Designing a minibinder for a Corynebacterium sensory transduction regulator

The target is a bacterial sensory transduction regulator from Corynebacterium, or possibly one domain of it: MTRPTNGEDGDVDTPRDVTVNDIAAVLDAENLEYRIEEADAGPGEPTRTVLRTGFVNAAMVFAFDDGRLVFESVWRGEFTPMDASSLLFAVNEYNQTRFAPTLRFFQSEENTLVITGIRSLEVSQGLSDNQLGSFVVTSIDATLQAFDFLAESFPTAVTWEE

The starting binder has 78 residues: RRFRSFEELFLFGMDALAQLKKRYDLSSTIYANPPSQESPRPTLEVTITYKGREYFHDVSDMDEDEALEAFERVIRSN

Structure prediction before any mutation:
């Protein structure tokens, strides 16, 4: 059974183009602090507007890239190369049993291992207010849970005081 | 020889690059994307900087000999 879905008073369910300011409105409603910045992409490249937020244990960024809303996070914990096998085991377990974020990692030029989280959503057809709010809140909440798991699993990687 | 797991590939990459850094003045960054529900194929990407140039290598599907050759080619090309 199908009926017209004209979005008379249901603008919160109607997809629309969304921006970094719409993400900011979600964070305002959650009483979370953030900063909107213009990020340089190099000589001759246009700047990109990003929204940064964070916690004592994590840096987080929302950005739009080529029709995608991308959420990236960095856990502030640090690992040495000696941790590689246990880190890989923990990341694999998380990624196989959890829907989001996807955990990744890199080895820096200083040889430290750093864990990141990523989640993205196709937005070329827009998002409703409800879809945007859900994406923002669940991305942050799931990431904080993932990073709490890492802190419990690797207490020696924790470099901050709460 | 073929790597039996993503872990084996990653640990090999770390060690191979560490050994090259003992002999040559180079730096590197390794980006590791383990398998996930959204991206079931894992990837390993290495950027080597040597003599002022950057060399990008996607070694995700390489065996041991192929990965070593890719890294050593950076040296031989300079």
């Amino acid at each position: 059974m199908t009926r017209p879905t004209n979005g008379e008073d249901g603008d919160v369910d109607t997809p629309r183009d969304v921006t970094v300011n719409d993400i900011a409105a979600v964070l305002d409603a959650e009483n979370l602090e953030y900063r909107i910045e213009e990020a340089d992409a190099g000589p001759g490249e246009p700047t990109r507007t990003v929204l940064r937020t964070g916690f004592v244990n994590a840096a987080m960024v929302f950005a739009f890239d080529d029709g995608r809303l991308v959420f990236e996070s960095v856990w502030r914990g640090e690992f040495t190369p000696m941790d590689a096998s246990s880190l890989l085991f923990a990341v694999n377990e998380y990624n196989q049993t959890r829907f989001a974020p996807t955990l990744r990692f890199f080895q820096s030029e200083e040889n430290t291992l750093v864990i990141t989280g990523i989640r993205s959503l196709e937005v070329s057809q827009g998002l409703s207010d409800n879809q945007l709010g859900s994406f923002v809140v669940t991305s942050i909440d799931a990431t904080l849970q993932a990073f709490d798991f890492l802190a419990e699993s690797f207490p020696t990687a924790v470099t901050w005081e709460e | 020889r073929r790597f039996r797991s993503f872990e084996e590939l990653f640990l090999f990459g770390m060690d191979a690059l560490a050994q090259l850094k003992k002999r040559y003045d180079l730096s590197s960054t390794i980006y590791a994307n383990p398998p996930s529900q959204e991206s079931p194929r894992p990837t390993l990407e290495v950027t080597i900087t040597y003599k002022g140039r950057e060399y990008f290598h996607d070694v995700s599907d390489m065996d041991e000999d192929e990965a070593l050759e890719a890294f050593e080619r950076v040296i031989r090309s300079n």

All structures and rankings here come from computed predictions of the interface, and none from measurement.

The first design mutates proline 34 to phenylalanine, in the loop after the binder's first strand. It ranks far lower than the starting design, which remains the incumbent. Pro34 rests against the target's Val91 and Phe105, but the mutant cannot be placed reliably on the target. The compact, rigid proline may fit where a large aromatic ring cannot.

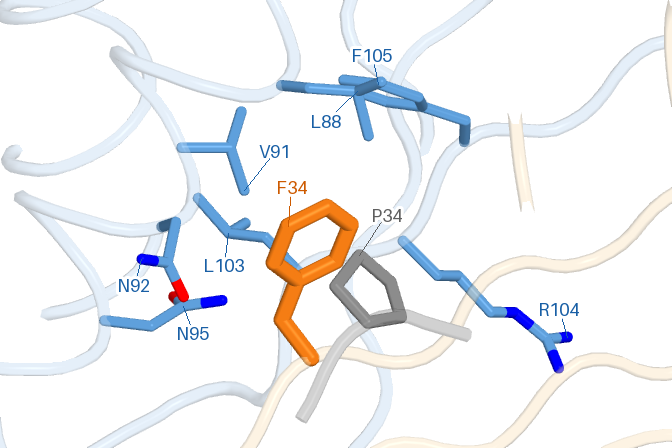
Proline 34 (gray, the old side chain) to phenylalanine (orange, the new one), with target residues Leu88, Val91, Asn92, Asn95 and Phe105 among those in blue. The close-ups each come from a single predicted structure, whose polar contacts are dashed; the text goes by what most predictions agree on, which may be fewer bonds.

Changing isoleucine 30 to valine, in the binder's first strand, ranks far lower. Ile30 lies against the target's Gln107, and their backbones share a hydrogen bond. Valine is only one carbon smaller and could make the same bond, yet no dependable complex emerges. The contacts do not explain so large a drop.

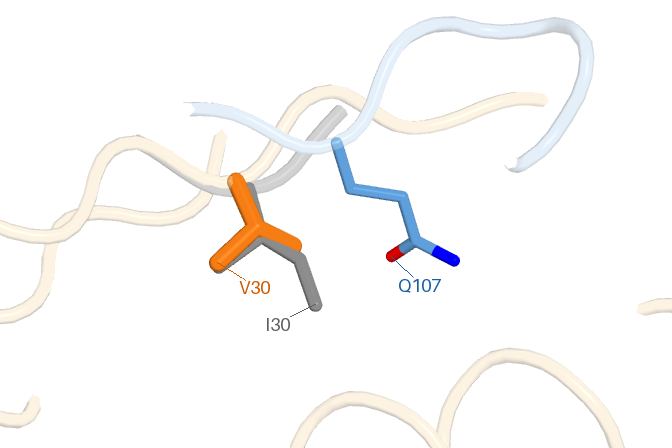
Isoleucine 30 to valine, beside target Gln107.

The next design pairs phenylalanine 6 to glycine, in the binder's first helix, with proline 35 to histidine, in the loop. It ranks far lower. Gly6 loses the contact Phe6 makes with target Leu88, while His35, like the proline, only grazes target Asn92 and Asn95. New contacts from binder Phe10 to target Leu113 and binder Thr29 to target Phe106 do not compensate. Glycine, which removes hydrophobic surface and tends to loosen helices, is a suspect, but the two effects cannot be separated.

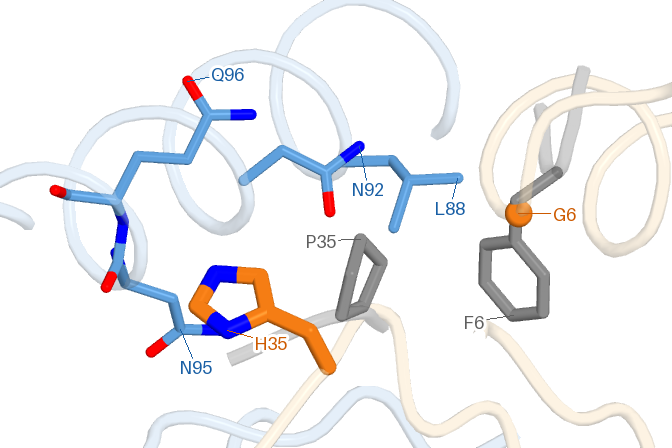
Phenylalanine 6 to glycine and proline 35 to histidine, with target Leu88, Asn92, Asn95 and Gln96.

With alanine 32 changed to methionine in the first strand, the binder ranks far lower. Ala32 sits against target Phe105 and forms a backbone hydrogen bond with it, whereas the mutant has no convincing docked position. Such close strand pairing probably leaves little room for a long side chain.

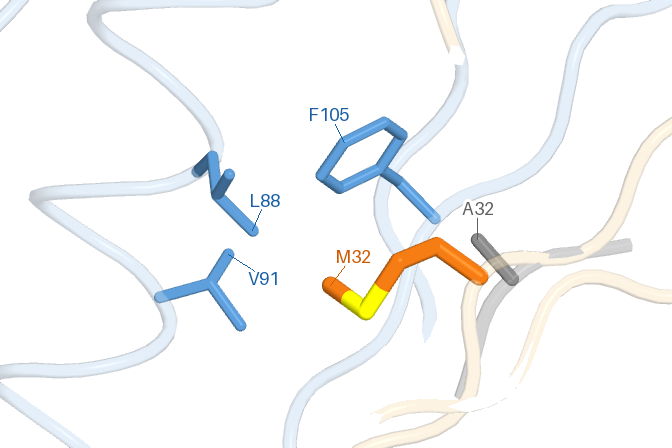
Alanine 32 to methionine, with target Leu88, Val91 and Phe105.

Back in the first helix, phenylalanine 6 to tryptophan ranks far lower. Phe6 leans on target Leu88, and with tryptophan the binder's placement becomes uncertain. Both residues are aromatic, so the size or shape of the double ring may be the problem.

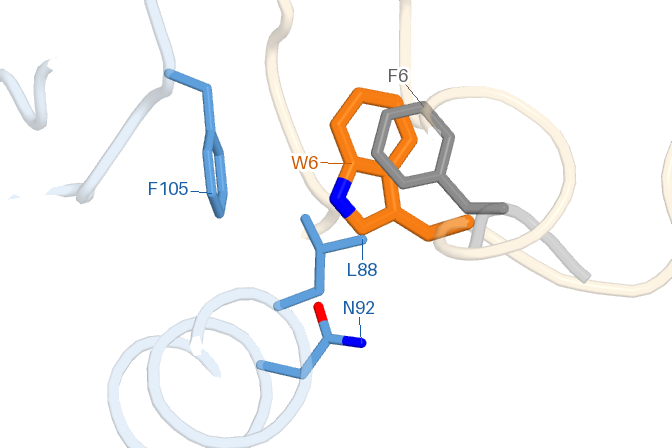
Phenylalanine 6 to tryptophan, with target Leu88, Asn92 and Phe105.

Threonine 29 to asparagine, in the first strand, comes together with glutamate 38 to serine, in the loop. The pair ranks far lower. Thr29 only brushes target Gln107 and Glu109, and Glu38 hardly reaches target Thr102, yet the mutant yields no reliable complex. Asparagine suits strands less well than threonine, but either mutation could be responsible.

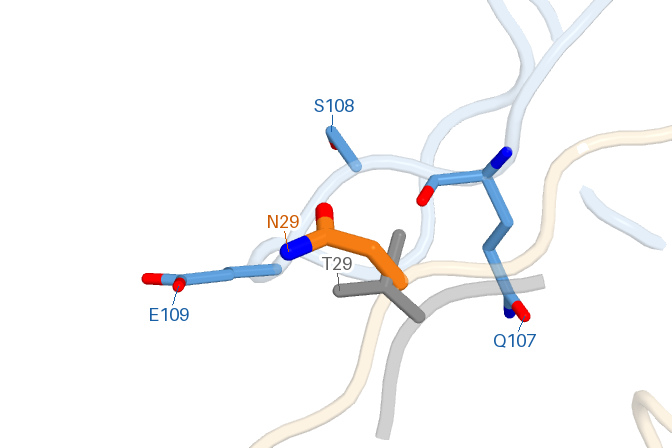
Threonine 29 to asparagine, with target Gln107, Ser108 and Glu109.

Mutating tyrosine 31 to valine, also in the first strand, sends the ranking far lower. Tyr31 lies against target Phe106, and with valine no clear bound arrangement appears. Valine is comfortable in strands, so the likelier cost is the loss of a broad aromatic surface.

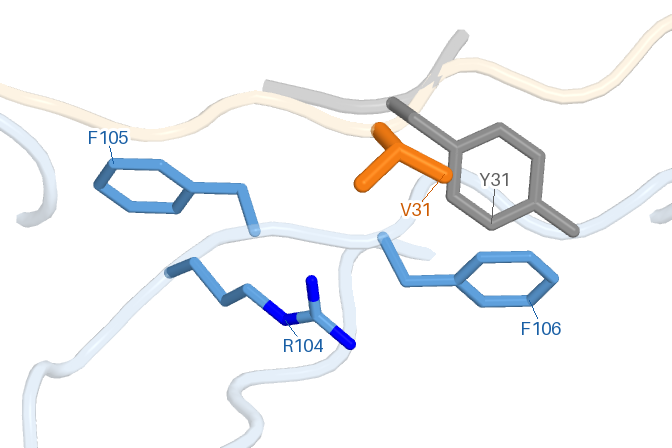
Tyrosine 31 to valine, with target Arg104, Phe105 and Phe106.

At the end of that strand, asparagine 33 to arginine ranks lower. Asn33 touches target Arg104 and hydrogen-bonds to it. Arg33 keeps the contact and also reaches target Thr102, but loses the bond. Elsewhere, binder Ser27 gains a hydrogen bond to target Glu109, and binder Thr29 meets target Phe106. Trading a hydrogen bond for two neighboring positive charges plausibly outweighs these gains.

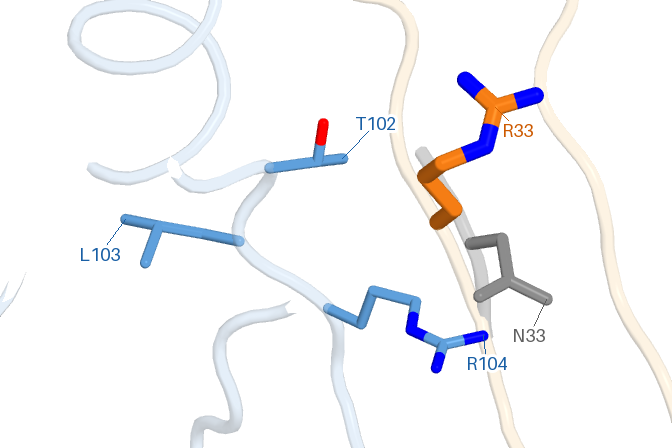
Asparagine 33 to arginine, with target Thr102, Leu103 and Arg104.

A design changing lysine 21 to histidine, in the first helix, ranks far lower. Lys21 makes only glancing contact with target Asn111, but the histidine version cannot be docked with confidence. Lysine's reach or charge may matter, though such a faint contact explains little.

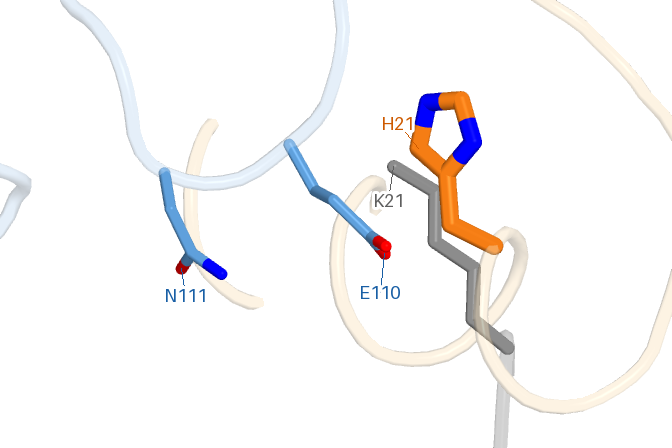
Lysine 21 to histidine, with target Glu110 and Asn111.

In the loop, proline 35 to serine leaves the ranking about the same, and the incumbent stays. Where Pro35 skims target Asn92 and Asn95, Ser35 makes a backbone hydrogen bond to Asn95. The added flexibility may offset the new bond.

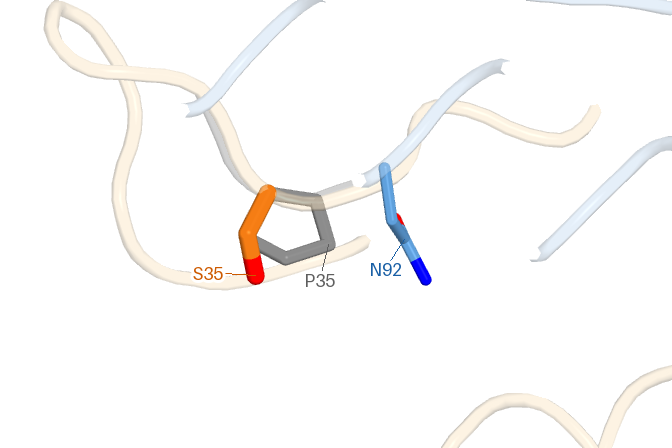
Proline 35 to serine, beside target Asn92.

Next comes threonine 29 to valine, in the first strand. This design ranks far higher and becomes the incumbent. Threonine's marginal contacts with target Gln107 and Glu109 give way to firmer packing against Glu109. Valine keeps the branched shape that strands favor while swapping a hydroxyl for a methyl group, which may sit better along the nonpolar part of the glutamate.

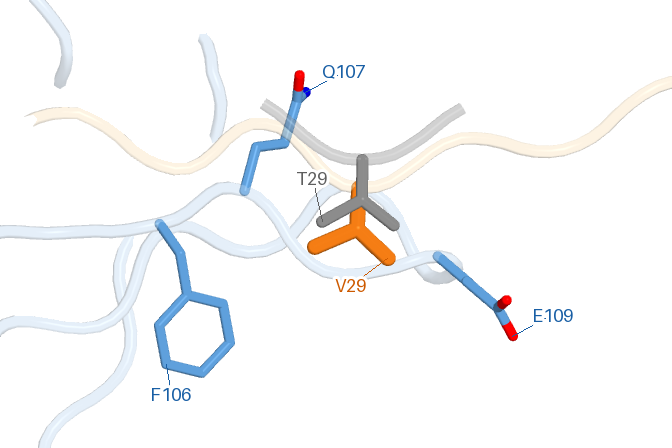
Threonine 29 to valine, with target Phe106, Gln107 and Glu109.

With Val29 in place, leucine 11 to serine in the first helix ranks far lower. Leu11 scarcely meets target Ala84 and Ser85, yet the mutant has no trustworthy placement. The leucine may support the binder's own fold in a way that a small polar residue cannot.

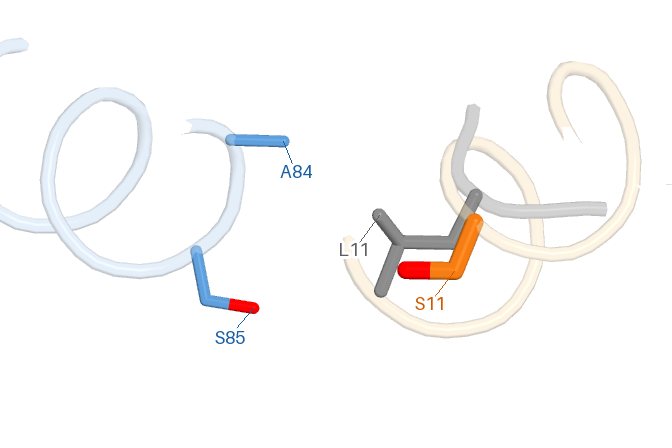
Leucine 11 to serine, with target Ala84 and Ser85.

Another design combines lysine 22 to glutamate, in the first helix, with threonine 43 to arginine, in the second strand. It ranks higher, and both mutations join the incumbent. Neither position holds a steady contact with the target before or after, and binder Phe10 loses its contact with target Leu88. The contacts leave the gain unexplained, and neither mutation can take the credit alone.

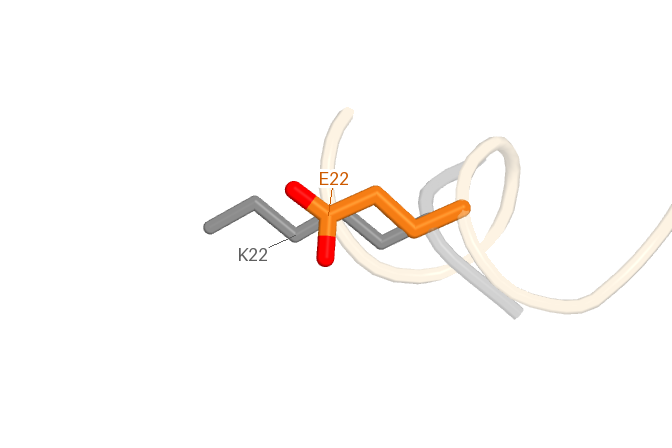
Lysine 22 to glutamate, with no target residue close enough to draw.

Glycine 13 to threonine, in the first helix, ranks higher and is carried forward. Neither residue consistently touches the target. Replacing a flexible glycine may steady the helix, which presents binder Phe10 and Met14 to the target.

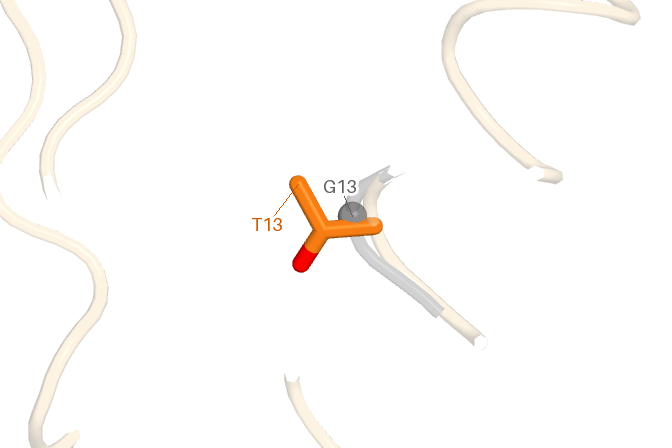
Glycine 13 to threonine, with no target residue near enough to show.

In the binder's third strand, glutamate 54 to glutamine ranks about level with the incumbent and is not kept. Neither version engages the target, which may be why removing the charge matters so little.

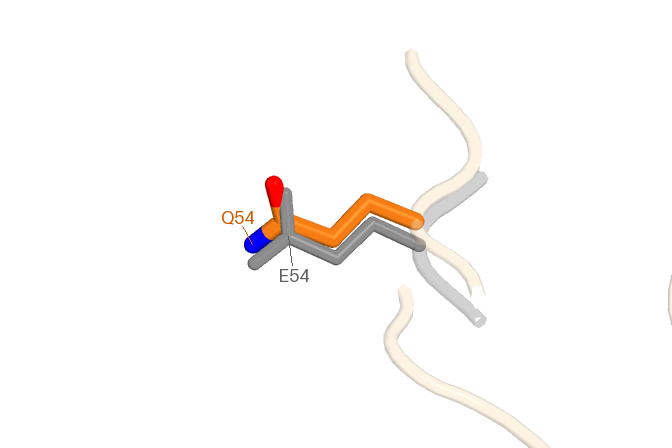
Glutamate 54 to glutamine, with no target residue close enough to appear.

Returning to the first strand, tyrosine 31 to leucine ranks far lower. Tyrosine's packing against target Phe106 dwindles to a light touch on Phe105 and Phe106. Binder Pro34 and Gln37 pick up contacts with target Val91 and Gln96, respectively, without making up the loss. Taken with the valine result, this suggests that the position needs the reach or flat face of a ring.

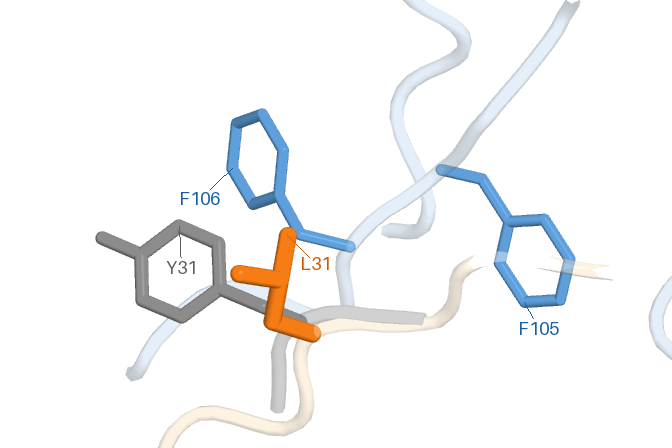
Tyrosine 31 to leucine, with target Phe105 and Phe106.

One position along, alanine 32 to tyrosine ranks far lower. Tyr32 keeps both the packing and the backbone bond with target Phe105, and adds a contact with target Leu88 and a hydrogen bond to target Asn92. Binder Phe10 and Met14 also reach target Ala84, and binder Pro34 reaches target Thr102. However, binder Phe6, Asn33 and Pro34 lose their packing against target Leu88, Arg104 and Phe105, respectively. As with methionine, extra bulk seems to disturb the surrounding fit.

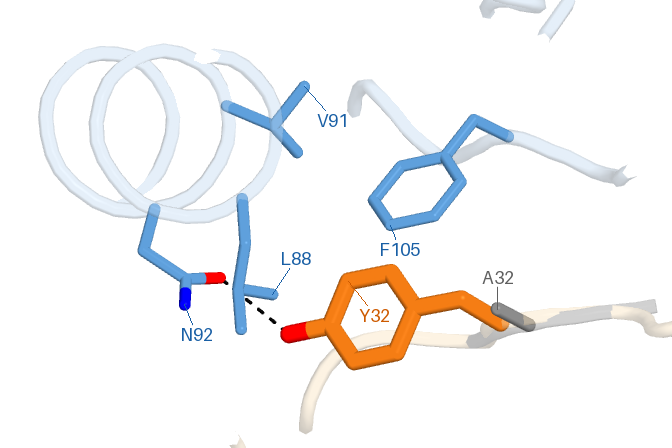
Alanine 32 to tyrosine, with target Leu88, Val91, Asn92 and Phe105.

Serine 27 to threonine, in the first strand, leaves the ranking essentially unchanged, so the incumbent stands. Both residues lie against target Glu109, and the extra methyl group appears to add little.

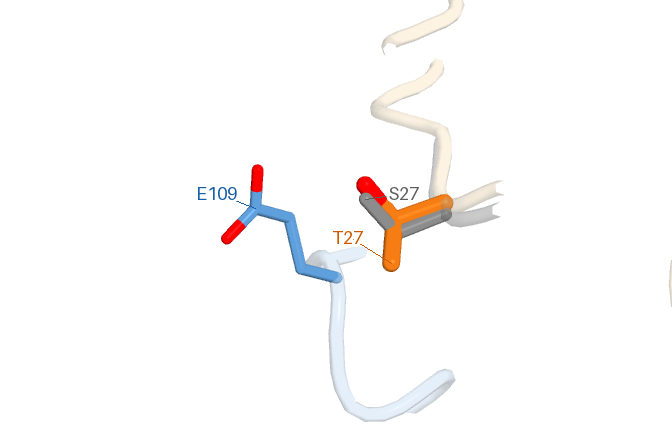
Serine 27 to threonine, beside target Glu109.

The best design overall carries glycine 13 to threonine, lysine 22 to glutamate, threonine 29 to valine and threonine 43 to arginine. It ranks far higher than the start and has a confidently predicted interface. Its sequence is: RRFRSFEELFLFTMDALAQLKERYDLSSVIYANPPSQESPRPRLEVTITYKGREYFHDVSDMDEDEALEAFERVIRSN

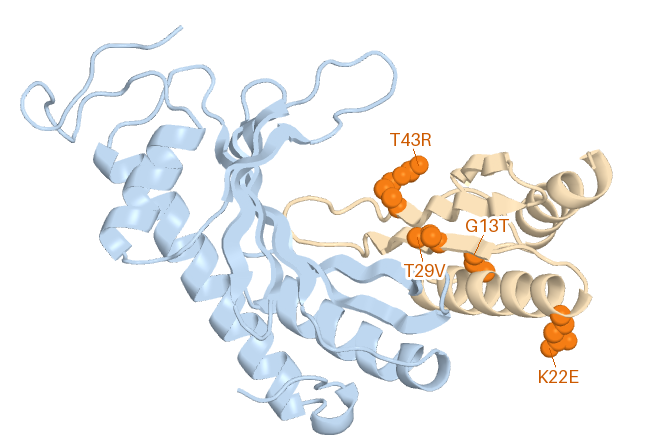
The final complex, with the target in pale blue, the binder in pale orange and the mutated side chains as orange spheres.

Against this target, the predictions favor a binder strand that pairs with the target's own, through backbone hydrogen bonds from Ile30 to target Gln107 and from Ala32 to target Phe105. Along that strand they prefer valine at 29 against target Glu109, isoleucine at 30, an aromatic ring at 31 against target Phe106, a small residue at 32, and neutral asparagine over arginine at 33 beside target Arg104.

They also favor support from the binder's first helix. In the final model, Phe6 covers target Leu88, Phe10 meets target Phe105, and Met14 lies against target Pro81 and Gln107, while Glu7 and Lys21 hydrogen-bond to target Ser85 and Asn111, respectively. In the binder's loop, compact Pro34 fits against target Leu88 and Phe105, and Gln37 bonds to the target backbone at Asn95 and Arg98.

The predictions argue against added bulk at binder positions 6, 32 and 34, smaller side chains at 11, 30 and 31, and histidine at 21. They tolerate the modest swaps tried at 27, 35 and 54. Away from the interface, they favor threonine over glycine at 13, along with the combination of Glu22 and Arg43.